# Mutating a nanobody against a RelE/ParE family toxin

The starting design is a 126-residue nanobody modelled against a type II toxin-antitoxin system RelE/ParE family toxin from Pseudomonadota. All structures and binding outcomes here are computed predictions, not experimental measurements.

Target: MDLPKTLQSRYISLTLRMKTDGANLGEPHTQPLGGGLFELRLKGAEGIARVFYCTLVGRRIVMLHSFIKKSQKTPPKERRIAETRMKEVKNEH

Starting nanobody: EVQLVESGGGLVQPGGSLRLSCAASGRTFSRSDMAWFRQAPGQEREFVAGITWTGVIKLYADSVRGRFTNSRDNSKNTLYLQMNSLRAEDTAVYYCAATRELILFGFNNPSVFDYWGQGTLVTVSS

Backbone model:
């Protein structure tokens, strides 16, 4: 996913904080979704993007799935995609 | 140990296109966030494009947004940079870079990357 310019700036800033402060920055930026899945929210002039991620051994963060949010709720299909990819990534370890 | 080798550089006219490749070796490189940087003579190394381990997030410098596209093929351990609508100011040595850790932060900061290739020269000249 090519991030729009403002959302890209937010992504860079927030992921820098995640390295410094840990993978779960807390609301409004990140939240755990259960089962080891997390959500990163990007808000900017272009709208809202959501990035699903998980953590691996050694404090590694893996970006699993992203989409542009048009509604308040995460569609179940987007979460299912992220959960499937998380299982694949964790099984390779 | 991860080794990065760039290829595909060369001489091209303004408005032309080139595709750069970065071949990575080593088992851990498929778990690395990667980026392209470039350096013109007398200039500091400049961020061009970045891509997450899974390819889910792609980032671009403003100067190349809309003209360059990065991508990766983890089955071939290769990072690509498709450069279109090339301009004289795109002339530089292009470097591939990778992190040891899967953390996308400060992509525009070369100090966050642990591995670097030797570079491939791109010259855009009429």
């Amino acid at each position: 996913m090519d991030l729009p310019k403002t959302l890209q700036s937010r992504y860079i800033s927030l992921t820098l904080r995640m390295k410094t402060d840990g993978a779960n920055l807390g609301e409004p930026h990140t939240q755990p979704l259960g089962g080891g899945l997390f959500e990163l929210r990007l808000k900017g002039a272009e709208g809202i993007a959501r990035v699903f991620y998980c953590t691996l051994v050694g404090r590694r963060i893996v970006m699993l799935h992203s989409f542009i949010k048009k509604s308040q709720k995460t569609p179940p299909k987007e979460r299912r995609i992220a959960e499937t990819r998380m299982k694949e990534v964790k099984n390779e370890h | 140990e991860v080794q990065l080798v760039e290829s595909g550089g060369g001489l091209v006219q303004p408005g032309g296109s080139l595709r750069l490749s970065c071949a990575a070796s080593g088992r851990t490189f498929s778990r690395s966030d990667m980026a392209w940087f470039r350096q013109a003579p007398g200039q500091e190394r400049e961020f061009v494009a970045g891509i997450t381990w899974t390819g889910v997030i792609k980032l671009y410098a403003d100067s190349v947004r809309g003209r360059f596209t990065n991508s990766r093929d983890n089955s071939k351990n290769t990072l690509y940079l498709q450069m279109n609508s090339l301009r004289a100011e795109d002339t530089a040595v292009y470097y591939c870079a990778a992190t040891r850790e899967l953390i996308l932060f400060g992509f525009n900061n070369p100090s966050v990357f642990d591995y670097w290739g030797q570079g491939t020269l791109v010259t855009v000249s009429s």

Numbering is sequential along each chain and follows no antibody scheme.

CDR2 supplies most of the interface. Its Val56 and Lys58 form backbone hydrogen bonds with the target's N-terminus, while Ile57 and Leu59 lie against target Leu3 and Tyr11, and Trp53 rests on target Val62 and Val89. In CDR3, Leu104 and Phe105 meet the target helix running through Tyr11 and Lys19. This design is the first lead, and each mutant is made from, and compared with, the current lead.

## Tyrosine in place of Leu59

This CDR2 mutation is strongly disfavored by the calculation. Leucine sits against target Leu3, Gln8 and Tyr11, whereas the mutant cannot be placed reliably. The rigid ring may be too large for this spot.

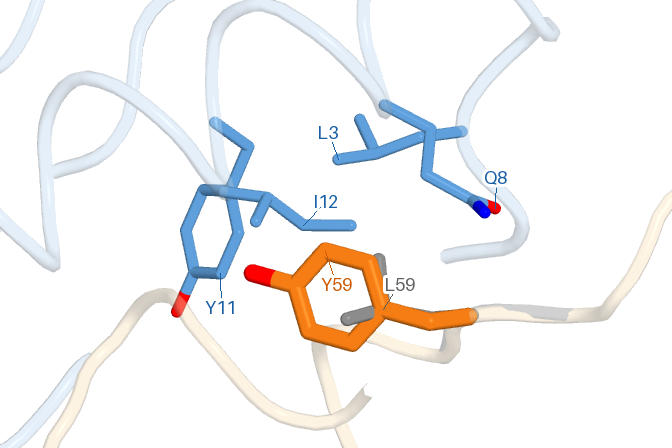
Tyrosine in place of Leu59, overlaid on the lead's pose near target Leu3, Gln8, Tyr11 and Ile12, with the old side chain gray, the new one orange and target residues blue. The close-ups each come from a single predicted structure, whose polar contacts are dashed; the description keeps to bonds found in a majority of the models.

## Arginine in place of Trp53, methionine in place of Ile57, glutamate in place of Lys58

Predicted affinity falls steeply, and no dependable pose emerges. The mutations alter two hydrophobic contacts in CDR2 and put a negative charge where lysine lay beside target Asp2. Any of the three could be responsible.

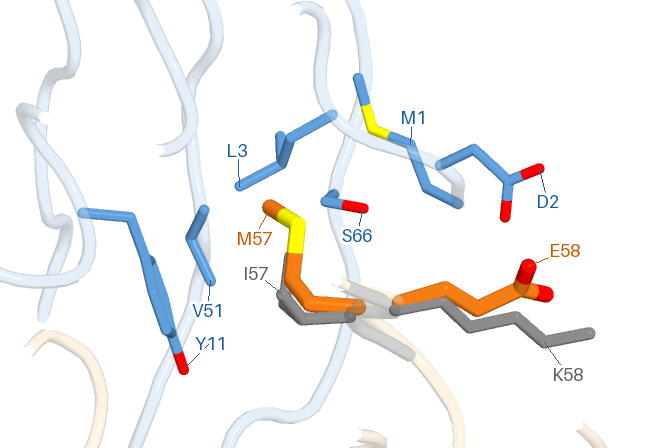
Methionine in place of Ile57 and glutamate in place of Lys58, overlaid on the lead's pose near target Met1, Asp2, Leu3 and Tyr11.

## Isoleucine in place of Leu59, phenylalanine in place of Leu102

The pair is predicted to be harmless but brings no gain, so the lead stays. Isoleucine keeps target Gln8 and trades Leu3 and Tyr11 for Ile12. In CDR3, phenylalanine settles on target Leu56 and Val62, which leucine only grazed. Both positions remain hydrophobic, which may explain the tolerance.

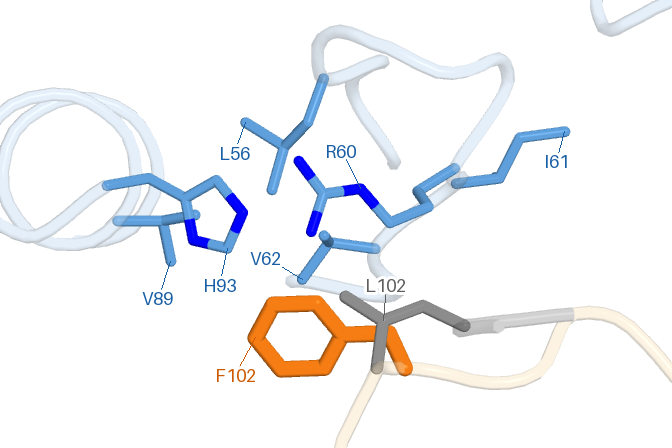
Phenylalanine in place of Leu102, with target Leu56, Arg60, Ile61 and Val62.

## Leucine in place of Gly55

Predicted affinity is essentially unchanged, and the mutation is not kept. This CDR2 position only brushes target Met1 before and after, so the added side chain apparently finds little to bury against.

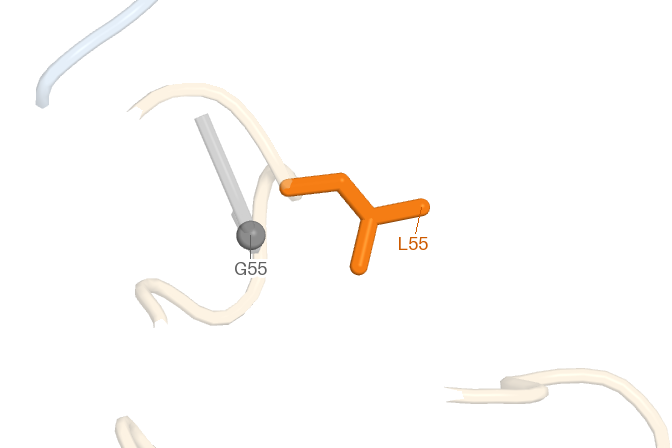
Leucine in place of Gly55, with no target residue near enough to draw.

## Tyrosine in place of Ile57, lysine in place of Leu104, isoleucine in place of Phe105

This mutant is far inferior by the score, and its pose is uncertain. It enlarges the side chain facing target Leu3, Tyr11 and Val51, puts a charge where leucine met target Tyr11, and removes the ring lying on target Thr15, Leu16 and Lys19. These effects cannot be separated.

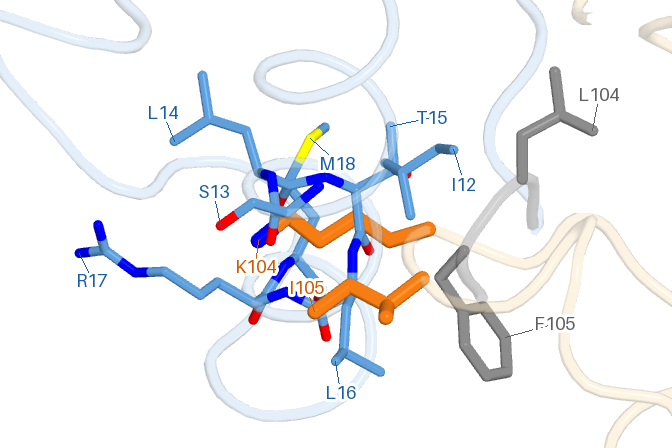
Lysine in place of Leu104 and isoleucine in place of Phe105, overlaid on the lead's pose beside target Ile12 through Met18.

## Serine in place of Leu59

Serine is predicted to be very harmful, again leaving no trustworthy pose. It is probably too small and polar to cover target Leu3 and Tyr11. Together with the tyrosine and isoleucine mutants, this suggests a need for a medium-sized aliphatic side chain.

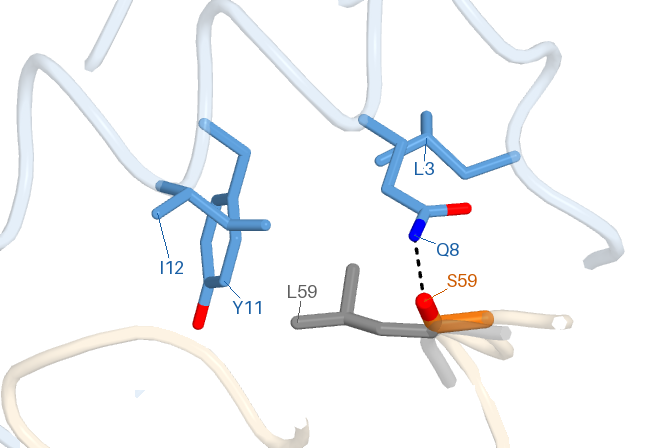
Serine in place of Leu59, with target Leu3, Gln8, Tyr11 and Ile12.

## Tyrosine in place of Ile103

This CDR3 mutation is favored by the calculation and becomes the current lead. Isoleucine scarcely reached target Arg59. Tyrosine lies against target Arg59 and Arg60 and hydrogen-bonds to the backbone from Gly58 to Arg60. The gain plausibly comes from giving those backbone groups a polar partner.

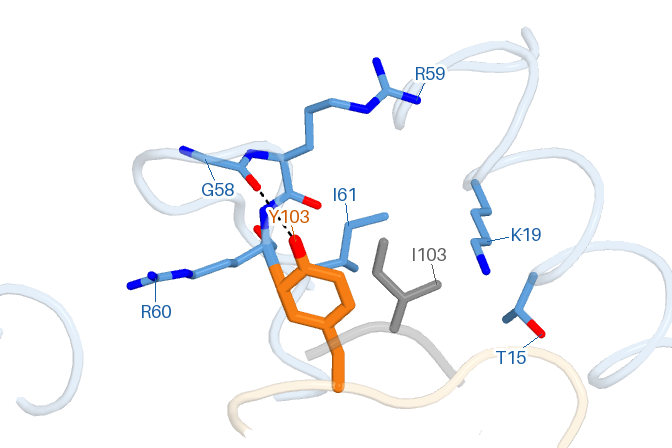
Tyrosine in place of Ile103, with target Gly58, Arg59, Arg60 and Ile61.

## Serine in place of Val56, asparagine in place of Tyr103, isoleucine in place of Phe105

Predicted affinity rises, and all three mutations are carried forward. Ser56 retains the bond to target Met1, gives up some packing, and adds a hydrogen bond from its backbone to target Ser66. Asn103 stays against target Arg60 and now bonds to the backbone of target Ile61.

Ile105 makes much less contact with the helix than phenylalanine did. Elsewhere, binder Trp53 takes over from Thr54 in bonding to the target's Met63 backbone. No single mutation can be credited.

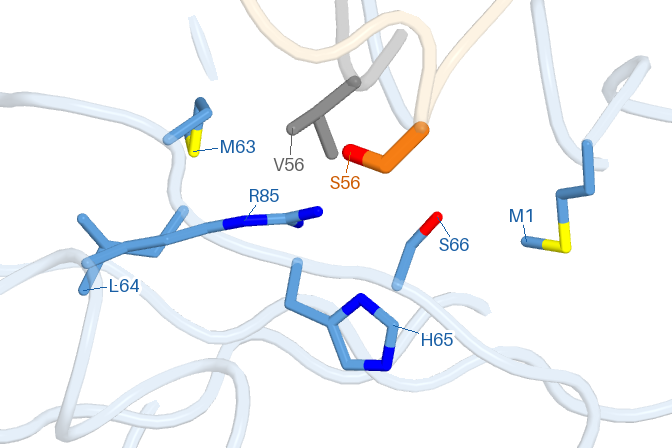
Serine in place of Val56, with target Met1, Leu64, His65 and Ser66.

## Leucine in place of Gly106, valine in place of Asn108

These CDR3 mutations are predicted to be helpful, and both enter the current lead. Glycine had no stable contact, while leucine reaches target Leu16. Position 108 still only skims target Ile12, and binder Gly55 gains a backbone bond to target Met1. Covering Leu16 is a plausible benefit, though it is not tested alone.

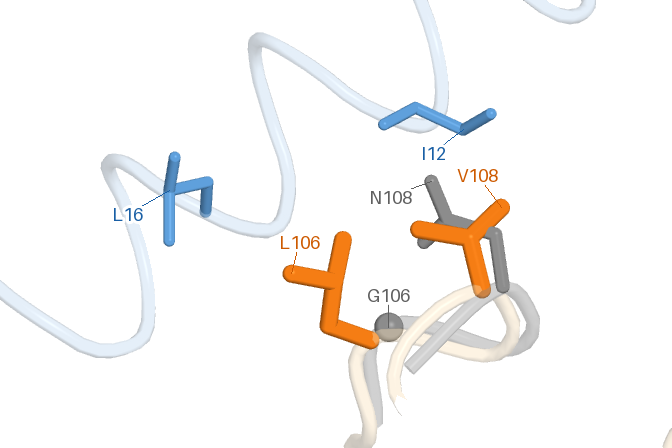
Leucine in place of Gly106 and valine in place of Asn108, with target Ile12 and Leu16.

## Tyrosine in place of Arg31, lysine in place of Leu102, threonine in place of Leu104

The mutant is inferior by the score. In the current lead, CDR1's Arg31 forms salt bridges with target Glu88 and Glu92, which neutral tyrosine replaces with packing and a hydrogen bond. Lys102 reaches target Glu92 but leaves Val62. Thr104 keeps the backbone bond to target Ile61 but loses leucine's packing on Thr15, Lys19, Ile61 and Met63. The new polar contacts seem not to repay these losses.

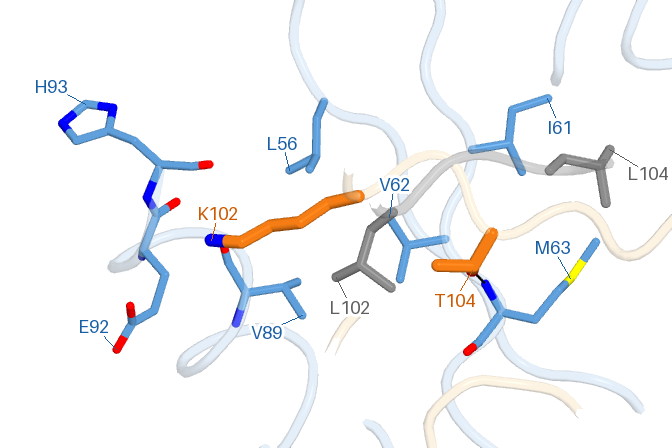
Lysine in place of Leu102 and threonine in place of Leu104, with target Ile61, Val62, Met63, Val89 and Glu92.

## Lysine in place of Leu102, proline in place of Ile105

The calculation disfavors this pair. Lysine retains target Val62 and Val89 and forms a salt bridge with Glu92, but binder Arg31 loses its bridge to target Glu88. Proline gives up isoleucine's faint contact with target Lys19 and may also distort the loop.

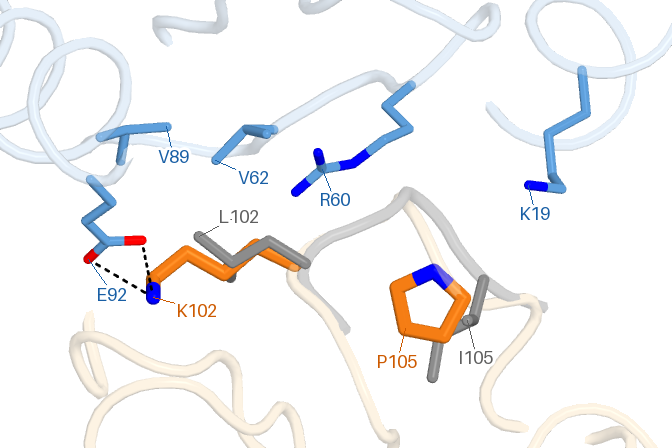
Lysine in place of Leu102 and proline in place of Ile105, with target Lys19, Val62, Val89 and Glu92.

## Valine in place of Thr54, aspartate in place of Ser56, serine in place of Leu59

Predicted affinity falls sharply. Val54 still meets target Arg85, and Asp56 keeps serine's contacts while adding a bond to the target's Ser66 backbone. Ser59, however, loses target Tyr11 and Ile12. It is the likeliest cause, since it was predicted to be very harmful alone in the starting design.

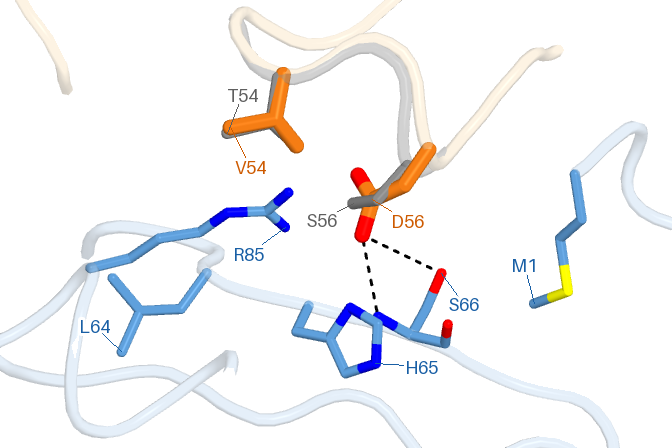
Valine in place of Thr54 and aspartate in place of Ser56, with target Met1, His65, Ser66 and Arg85.

## Leucine in place of Ile57, aspartate in place of Leu102

This combination is predicted to be harmful. Leu57 holds target Leu3 and Tyr11 but no longer reaches Val51 or Ser66, suggesting that branching matters here. Asp102 exchanges the hydrophobic contact with target Val62 and Val89 for a salt bridge to Arg60. Either loss could matter.

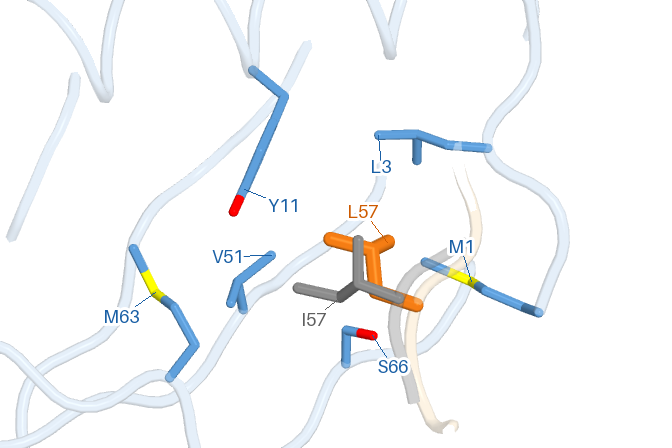
Leucine in place of Ile57, with target Leu3, Tyr11, Val51 and Ser66.

## Valine in place of Ser56, proline in place of Leu106

The pair is strongly disfavored by the calculation. Valine still touches target Ser66 but lacks the hydrogen bond to it, and proline loses target Leu16. Earlier leads accommodated Val56, so proline is the stronger suspect, perhaps because it also constrains the CDR3 backbone.

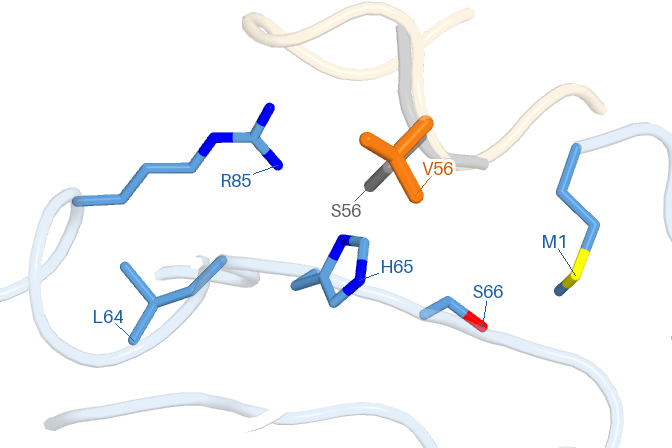
Valine in place of Ser56, with target Met1, Leu64, His65 and Ser66.

## Serine in place of Thr54, phenylalanine in place of Leu102, valine in place of Asn103

This mutant is far inferior by the score. Ser54 stays on target Arg85, and Phe102 extends its contact to target Leu56 and His93. Val103 loses both target Arg60 and the bond to Ile61, while binder Leu104 loses its bond to target Lys19. Phe102 was tolerated in an earlier pair, so valine may account for much of the drop.

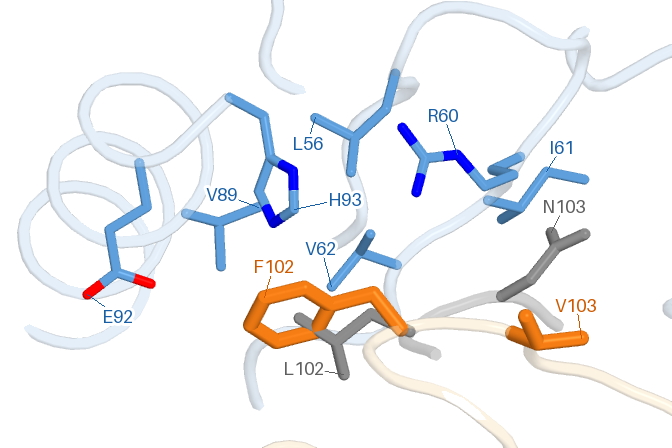
Phenylalanine in place of Leu102 and valine in place of Asn103, with target Leu56, Arg60, Ile61 and His93.

## Isoleucine in place of Asn103

Predicted affinity falls with this return to the starting residue. Isoleucine still lies on target Arg60, but its side chain cannot hydrogen-bond to the Ile61 backbone. This single mutation supports the inference that position 103 benefits from a polar group.

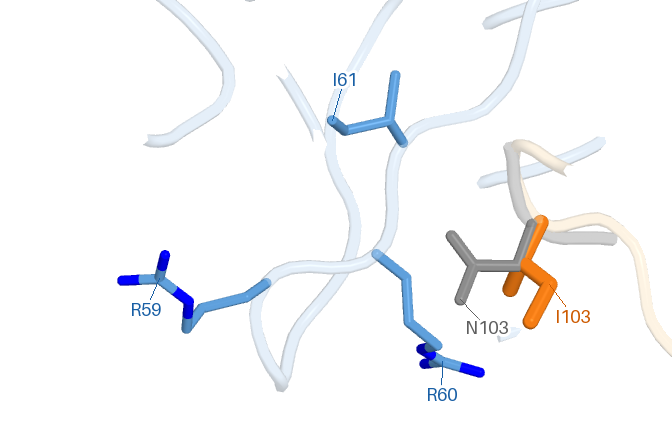
Isoleucine in place of Asn103, with target Arg59, Arg60 and Ile61.

## What the target wants from a binder

The best design carries Ser56, Asn103, Ile105, Leu106 and Val108. It is far superior to the start by the score, and its interface is predicted with confidence.

Final nanobody: EVQLVESGGGLVQPGGSLRLSCAASGRTFSRSDMAWFRQAPGQEREFVAGITWTGSIKLYADSVRGRFTNSRDNSKNTLYLQMNSLRAEDTAVYYCAATRELNLILFVNPSVFDYWGQGTLVTVSS

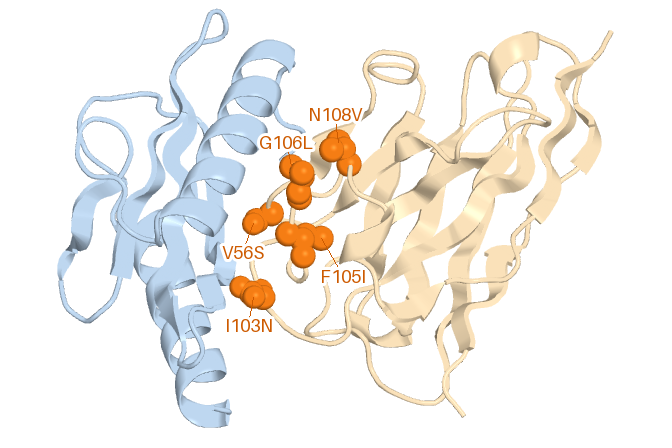
The final complex, with the target pale blue, the nanobody pale orange and the side chains that differ from the start as orange spheres.

The predictions favor a CDR2 that pairs its backbone with target Met1 and Leu3 and presents medium-sized aliphatic side chains to the nearby surface, with Ile57 on target Leu3, Tyr11 and Val51, and Leu59 on target Gln8, Tyr11 and Ile12. In CDR3, they favor a side chain at 103 that can hydrogen-bond to the backbone around target Arg60.

With less certainty, because these positions change only in combinations, they favor hydrophobic residues at 53 and 102 over target Val62 and Val89, at 104 between target Thr15 and Met63, and at 106 on target Leu16. The same holds for serine at 56 and for arginine at 31 facing target Glu88 and Glu92.

The calculations argue most clearly against tyrosine or serine at 59 and a purely aliphatic residue at 103. Mutants with a charge at 102 or proline at 105 or 106 also fare worse, even when they gain a salt bridge.